Nanobody substitutions at an acylphosphatase surface

An arginine offers its charged tip and long hydrocarbon stem from a strand of acylphosphatase, the target of this 123-residue nanobody.

Target sequence: MSADLLSVDFEVFGKVQGVFFRKYTQSEAKKLGLVGWVRNTAAGTVQGRVQGPGDQVRQMQEWLKTTGSPQSRIVQAQFTNEQKVQALDFTDFQVVRT

Starting nanobody: DVQLVESGGGLVQPGGSLRLSCAASGRTSSTEDYGWFRQAPGKEREFIGAILLSDDLAYYALSEKGRFTISRDNSKNTLYLQMNSLRPEDTAVYYCAAIRRGLISGLSYYDYWGQGTLVTVSS

In silico complex, binder last:
């Protein structure tokens, strides 16, 4: 279970843009050894995908739900497309500008 | 450090409106973010929304559909919850609270709570 690779899509709602949320997300993901990406949306949310060992993905989900960047204020985090994967689709965790 | 007193509750008919107030006082009251919650009989306390010092904007629960508006009068250090088109299911004790951390919908992230004001929506 903890050795499985998971892939999870996320979207975070609240005061999450203009507060360095993407930078802190990248830093936390790298700290946990996770790969994927994060971006701001036109709707004012932050969304992305995170992949890696299951236990570390679950820790990342908790961080996205309860913590975020210091100046952020999270209403809710939603997670979709949670699945086991056979291989990672990324080599690093990147901030995607849009 | 922060003391909170809600007021403005009472009996109102369905379709009516009420404005609740939350007077905030204490040493750090001007530097906190504030939220509104409610607790209906037999239910868990639930998040309505919060107003943030950083941008003076309100952020609502995703389930909230625009009947409630949160505002702030910094000169009086007072928060408001304007409730319109009230329904019997809005009957609850309404609480304001001061936030210290990032998850603004979570009860455990609020350090200071008022005692609440009862709103009853009944014909």
């Amino acid at each position: 279970m903890s050795a499985d690779l998971l892939s999870v899509d996320f979207e975070v709602f609240g005061k999450v843009q203009g507060v360095f949320f993407r930078k802190y997300t990248q830093s936390e993901a790298k700290k946990l050894g996770l790969v994927g990406w994060v971006r701001n949306t036109a709707a004012g949310t932050v969304q992305g995908r995170v992949q890696g060992p299951g236990d570390q993905v679950r820790q990342m989900q908790e961080w996205l739900k309860t913590t975020g960047s210091p100046q952020s204020r999270i209403v809710q985090a939603q997670f979709t497309n949670e699945q086991k994967v056979q291989a990672l689709d990324f080599t690093d965790f990147q901030v995607v500008r849009t | 450090d922060v003391q909170l007193v809600e007021s403005g509750g009472g009996l109102v008919q369905p379709g009516g409106s009420l404005r609740l107030s939350c007077a905030a006082s204490g040493r750090t009251s001007s530097t906190e973010d504030y939220g509104w919650f409610r607790q209906a009989p037999g239910k868990e306390r639930e998040f309505i929304g919060a107003i943030l010092l950083s941008d003076d904007l309100a952020y609502y629960a995703l389930s909230e559909k625009g009947r409630f508006t949160i505002s702030r009068d910094n000169s009086k250090n007072t928060l408001y919850l304007q409730m319109n088109s009230l329904r019997p299911e809005d009957t609850a004790v309404y609480y304001c609270a001061a936030i210290r951390r990032g998850l603004i919908s979570g009860l455990s992230y609020y350090d200071y709570w008022g005692q609440g004001t009862l709103v009853t929506v009944s014909s």

That arginine, target R73, forms a salt bridge with binder D33 and lies against binder L52 and I104. Numbering is sequential along each chain and follows no antibody scheme. All structures and binding changes here are computed predictions, not measurements. Each trial is compared with the reference, the best design up to that point.

1. Binder S54, in CDR2, only grazes target K15. If S54G were the sole difference from the reference, would binding stay the same? No, it is predicted to decrease. The variant cannot be placed reliably on the target. Glycine may make the loop too flexible, since there is little direct contact to lose.

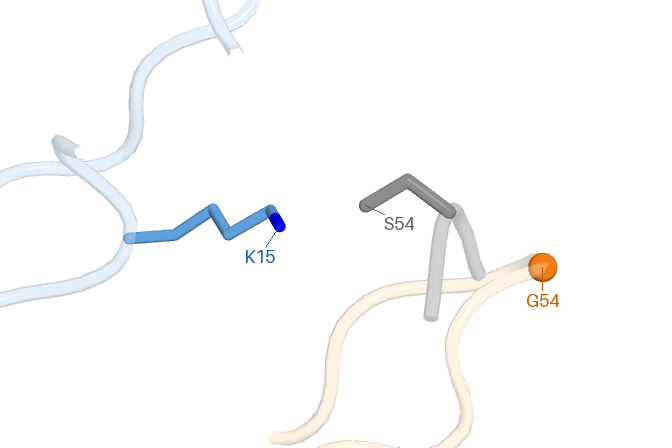
S54G near target K15, overlaid on the earlier pose, with the old side chain gray, the new one orange and target residues blue. Dashes in these pictures mark polar contacts in a single prediction; the description keeps to bonds found in a majority of the models.

2. Binder L107, in CDR3, has no consistent contact with the target. Could L107P weaken the interaction? Unlikely; it is predicted to strengthen it greatly, and this variant becomes the reference. Proline makes no lasting contact either, so contacts do not explain the gain. Its ring restricts the backbone and may hold CDR3 in a shape suited to binding.

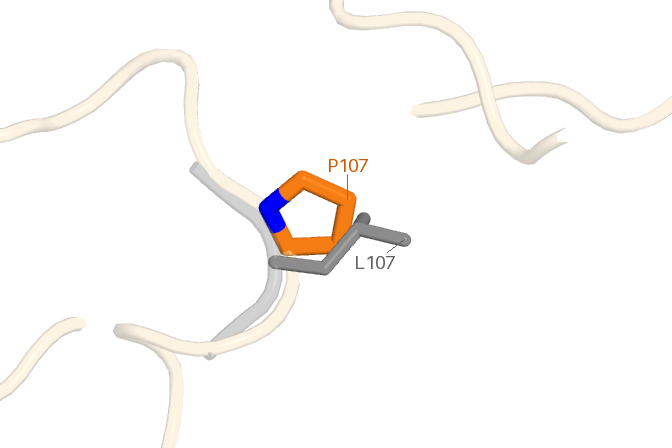
L107P, with no target residue close enough to be drawn.

3. Binder S54 still just brushes target K15. How would affinity compare with S54G added, now that P107 is in place? It is predicted to be much lower. G54 has no steady partner, and binder D55 stops resting against K15. Two losses from the same substitution suggest that serine helps shape CDR2 and position its neighbours.

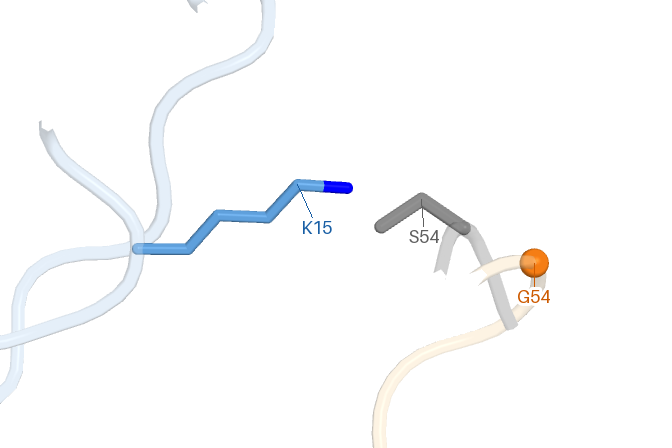
S54G beside target K15.

4. Binder S105, in CDR3, lies against target V75 and hydrogen-bonds to its backbone. Does S105W make the binder less effective? Yes, far less effective in the prediction. No dependable bound arrangement emerges. Tryptophan removes the hydroxyl and probably brings too much bulk this close to the target strand.

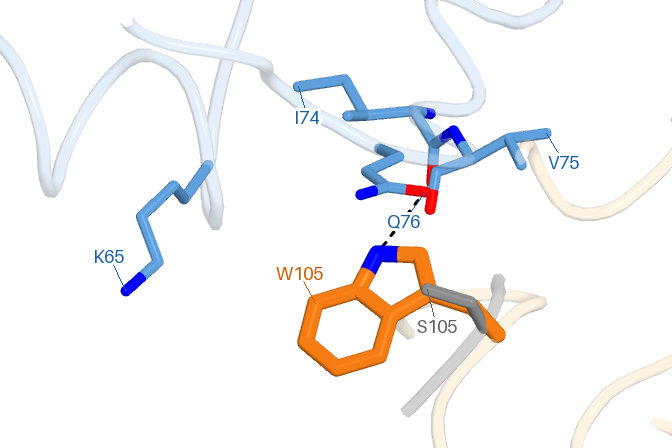
S105W with target K65, I74, V75 and Q76.

5. Binder L52, in CDR2, nestles against target K15 and R73. Does L52D gain or lose affinity? It loses a great deal of predicted affinity. D52 forms salt bridges with both residues and binder D33 gains packing against R73, but binder D55 loses its packing against K15. The new charge pairs apparently cannot replace leucine's nonpolar contact with the long stems, perhaps because stripping water from aspartate is costly.

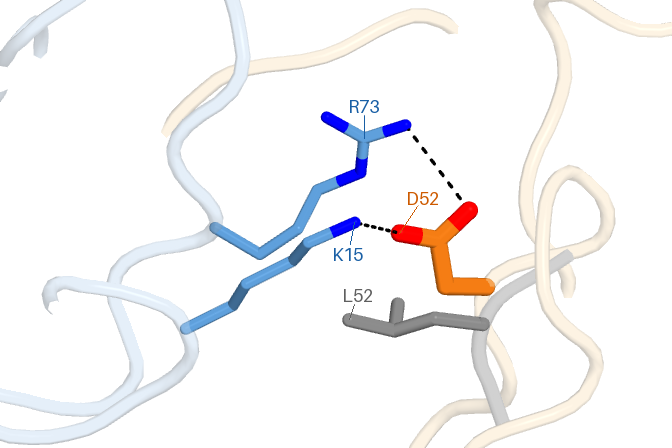
L52D with target K15 and R73.

6. Binder D33, in CDR1, pairs with target R73, binder D55 packs and forms a salt bridge with target K15, and binder G102, in CDR3, shares a backbone hydrogen bond with target I74. Would binding stay the same with D33N, D55L and G102V? No, it is expected to fall sharply. The modelled complex is too uncertain to read. Removing both negative charges and crowding the backbone pairing could each contribute.

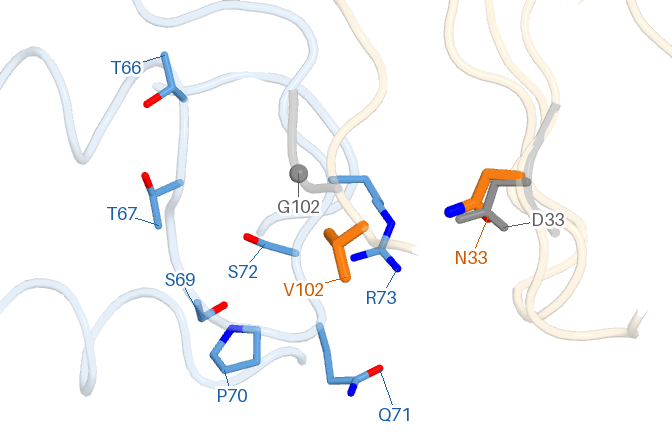
G102V and D33N overlaid on the earlier pose, near target T66, T67, S72 and R73.

7. In CDR3, binder S105 hydrogen-bonds to target V75, while binder Y109 leans on T66 in the target helix. Could S105I with Y109F weaken the interaction? Yes, the predicted weakening is large. I105 touches target V75 and Q76 and bonds backbone to backbone with V75, while F109 scarcely reaches T66. Binder F47 and Y59 gain contact with V75, and binder L62 with target Q78, but binder L52 and D55 let go of target K15, salt bridge included. The added packing seems poor compensation for these losses.

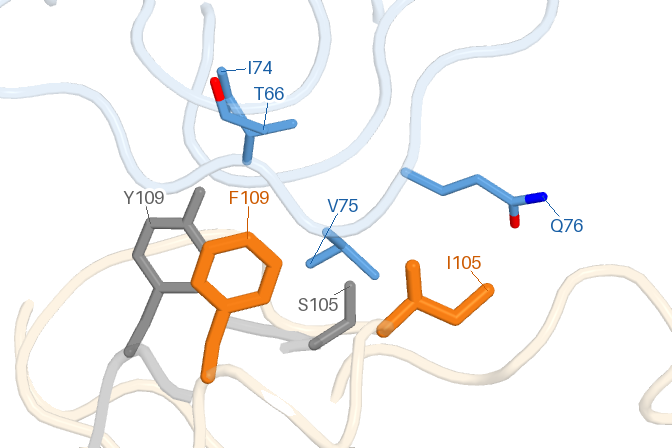
S105I and Y109F with target T66, I74, V75 and Q76.

8. Binder G102 bonds to the backbone of target I74, and its neighbour L103 rests on target T66 and I74. How would a version with G102T and L103R compare? Its computed affinity is far lower. T102 keeps the bond, adds others to the backbone of target T66 and T67, and touches S72. R103 retains only T66, which binder Y109 no longer packs against, while binder L62 reaches target Q78. Lost nonpolar packing may outweigh the added hydrogen bonds, though neither substitution is tested alone.

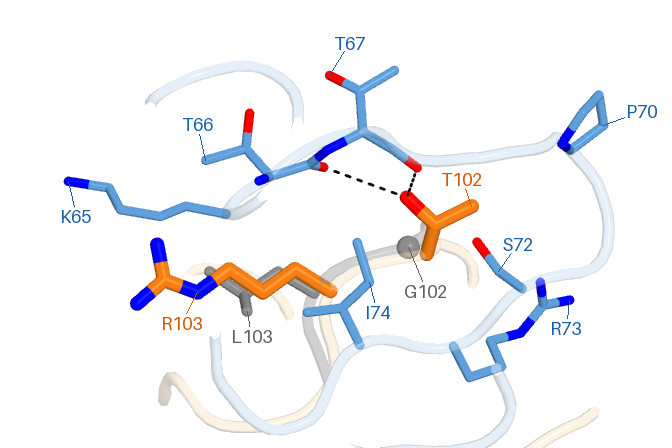
G102T and L103R with target T66, T67, S72 and I74.

9. Binder L52 contacts target K15 and R73, and binder G102 pairs with target I74. Do L52D and G102D together make binding less effective? Yes, by a wide predicted margin, and no trustworthy placement results. L52D is already costly alone, so the role of G102D is unclear. Adding negative charge near a basic patch does not appear to be enough.

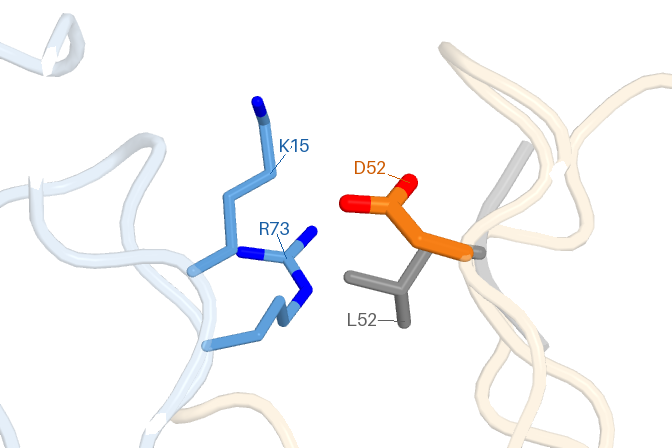
L52D overlaid on the earlier pose, with target K15 and R73.

10. Binder I104, in CDR3, packs against target R73 and V75 and shares a backbone hydrogen bond with I74. Does I104E gain or lose affinity? It suffers a large predicted loss, leaving the bound geometry uncertain. Glutamate could in principle pair with arginine, but this position seems to need a nonpolar group against the valine and the arginine's stem.

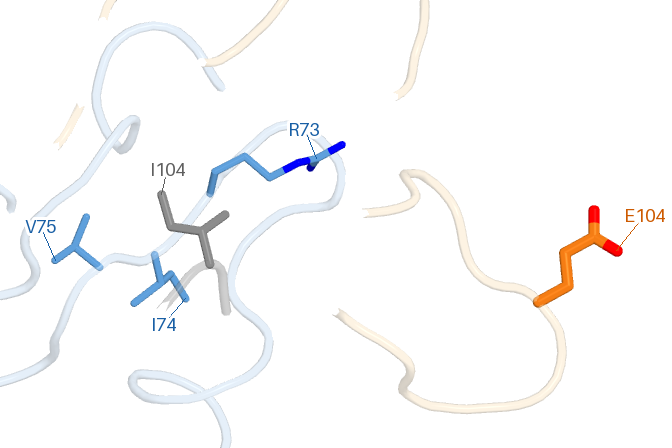
I104E overlaid on the earlier pose, with target R73, I74 and V75.

11. Binder L52 lies along target K15 and R73, with binder G102 bonded to target I74. Would binding be unchanged by L52Q and G102Q? No, modelled binding drops steeply, with no reliable complex to inspect. Glutamine is neutral, so added charge cannot be the cause. Polarity at 52, bulk at 102 or both may be responsible.

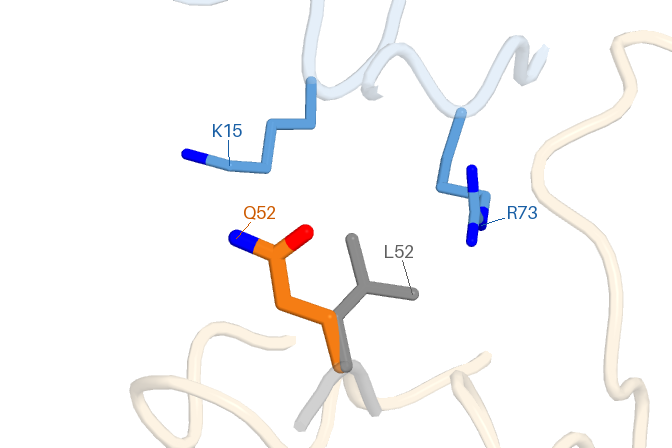
L52Q overlaid on the earlier pose, with target K15 and R73.

12. Binder L103 touches target T66 and I74, whereas G106, also in CDR3, has no regular target partner. Could L103F with G106D weaken the interaction? Unlikely; the pair is predicted to strengthen it, and both enter the reference. F103 lies against target K65 and T66, and binder framework residue F47 gains contact with target V75. D106 makes no steady contact. The ring may suit the helix surface, or aspartate may steady the loop, but their effects cannot be separated.

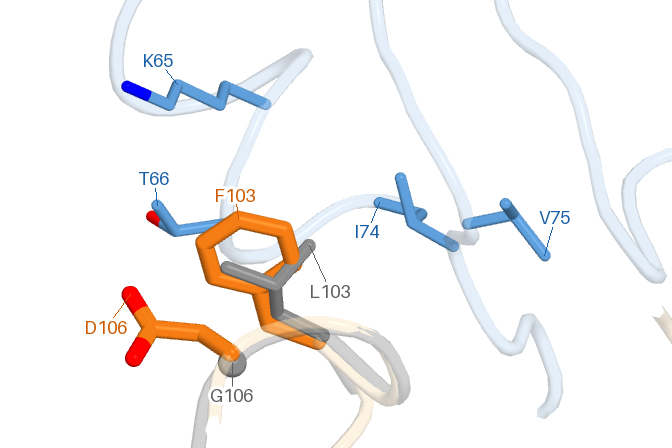
L103F and G106D with target K65, T66, I74 and V75.

13. Binder D55, in CDR2, holds target K15 through packing and a salt bridge. How would affinity compare with D55L alone? It is predicted to be lower. L55 still touches K15, but the nanobody shifts. Binder T31 and R100 gain backbone hydrogen bonds to target R73, and binder Y59 moves from target G14 to V75. Binder F47 leaves V75 and binder L52 leaves K15. The missing charge pair plausibly costs more than the rearrangement returns.

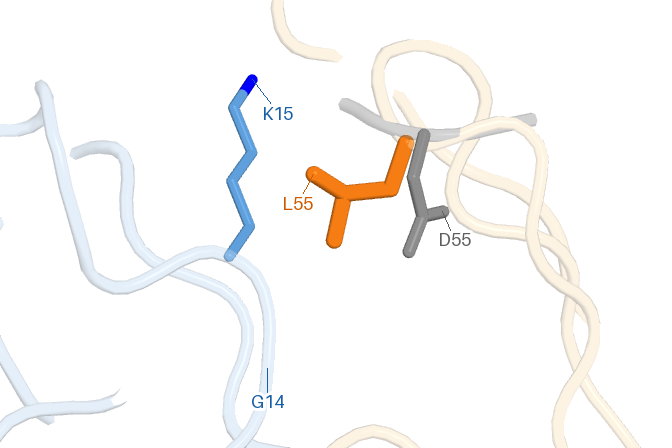
D55L with target G14 and K15, the old binder overlaid on the new pose.

14. Binder D55 pairs with target K15, binder G102 with target I74, and binder F103 covers target K65 and T66. Do D55L, G102T and F103R make the binder less effective? Yes, predicted binding is much poorer, and no convincing bound position is found. This echoes trials 8 and 13, suggesting that threonine at 102 with arginine at 103 is again a poor fit.

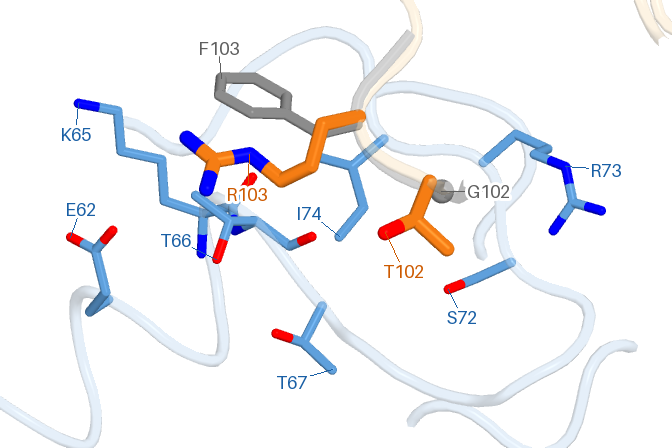
F103R and G102T overlaid on the earlier pose, near target K65, T66, S72 and I74.

15. Binder Y59, in CDR2, sits against target G14 and K15, and binder G102 bonds to target I74. Does Y59V with G102S gain or lose affinity? Neither; predicted affinity is about the same, and the reference stands. V59 contacts target V75, while binder L57 gains packing against K15 and binder D55 loses it. S102 keeps the I74 bond, touches target T67 and hydrogen-bonds to the backbone of T67 and S72. Serine may be small enough to fit, although opposing effects could also cancel.

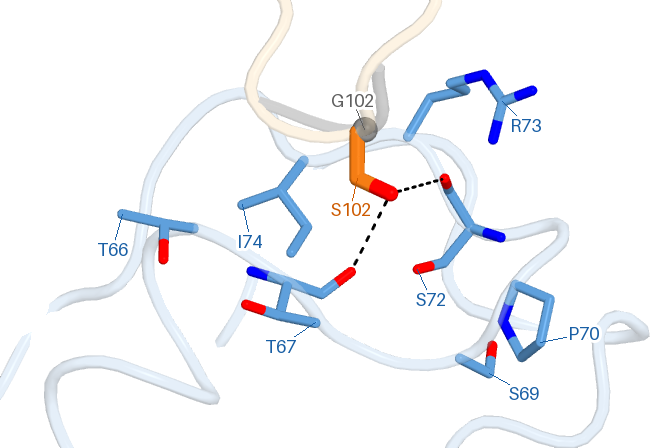
G102S with target T67, S72 and I74.

16. Binder D55 forms its salt bridge with target K15, nearby binder L57 has no persistent contact, and binder F103 rests on target K65 and T66. Could D55L, L57R and F103L weaken the interaction? Unlikely; together they are expected to strengthen it, and all are kept. L55 only skims target G14 and K15, and R57 finds no steady partner. L103 packs against target T66 and I74 and shares a backbone hydrogen bond with T66. The nanobody shifts: binder T31 gains a backbone hydrogen bond to target R73, binder L52 trades K15 for G14, binder Y59 trades G14 for target V75, and binder F47 leaves V75. Since D55L alone is unfavorable, L57R, F103L or both presumably make the shifted arrangement worthwhile.

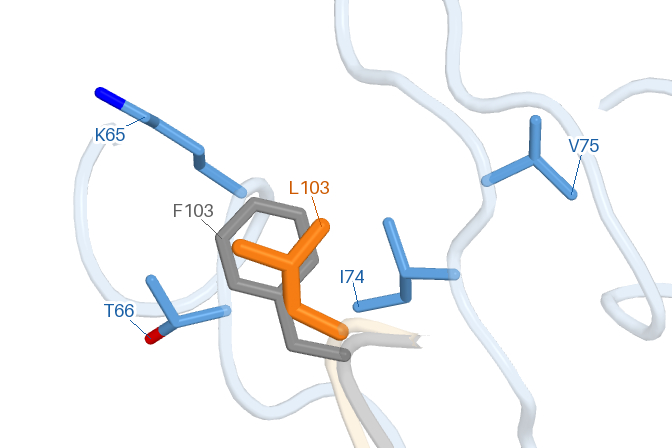
F103L with target K65, T66, I74 and V75.

The best design overall comes from trial 16 and is predicted to bind far better than the start, with a confidently modelled interface. It carries D55L, L57R, G106D and L107P, with position 103 back at leucine.

Final nanobody: DVQLVESGGGLVQPGGSLRLSCAASGRTSSTEDYGWFRQAPGKEREFIGAILLSLDRAYYALSEKGRFTISRDNSKNTLYLQMNSLRPEDTAVYYCAAIRRGLISDPSYYDYWGQGTLVTVSS

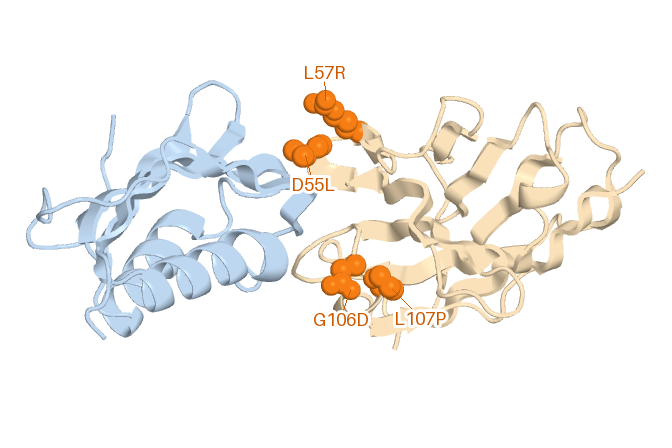
The whole final complex, with the target pale blue, the binder pale orange and side chains that differ from the start as orange spheres.

The predictions favor a CDR3 whose backbone pairs with target S72 and I74 through binder G102 and I104. They favor glycine or perhaps serine at 102, leucine or phenylalanine at 103, nonpolar isoleucine at 104 and small serine at 105. Alongside, binder R101 holds the target loop from G68 to P70, and binder Y109 hydrogen-bonds to target T66 and T67. Target R73 is met by an acidic side chain at binder 33, nonpolar ones at 52 and 104, and backbone hydrogen bonds involving 31 and 100.

Binder P107 and S54 are also favored, probably for loop shape, while giving up D55 pays only in company with L57R and F103L. The predictions argue against acidic replacements at 52 or 104, glycine at 54 and bulk at 105. Larger residues at 102 and arginine at 103 also look best avoided, though that evidence comes only from combined substitutions.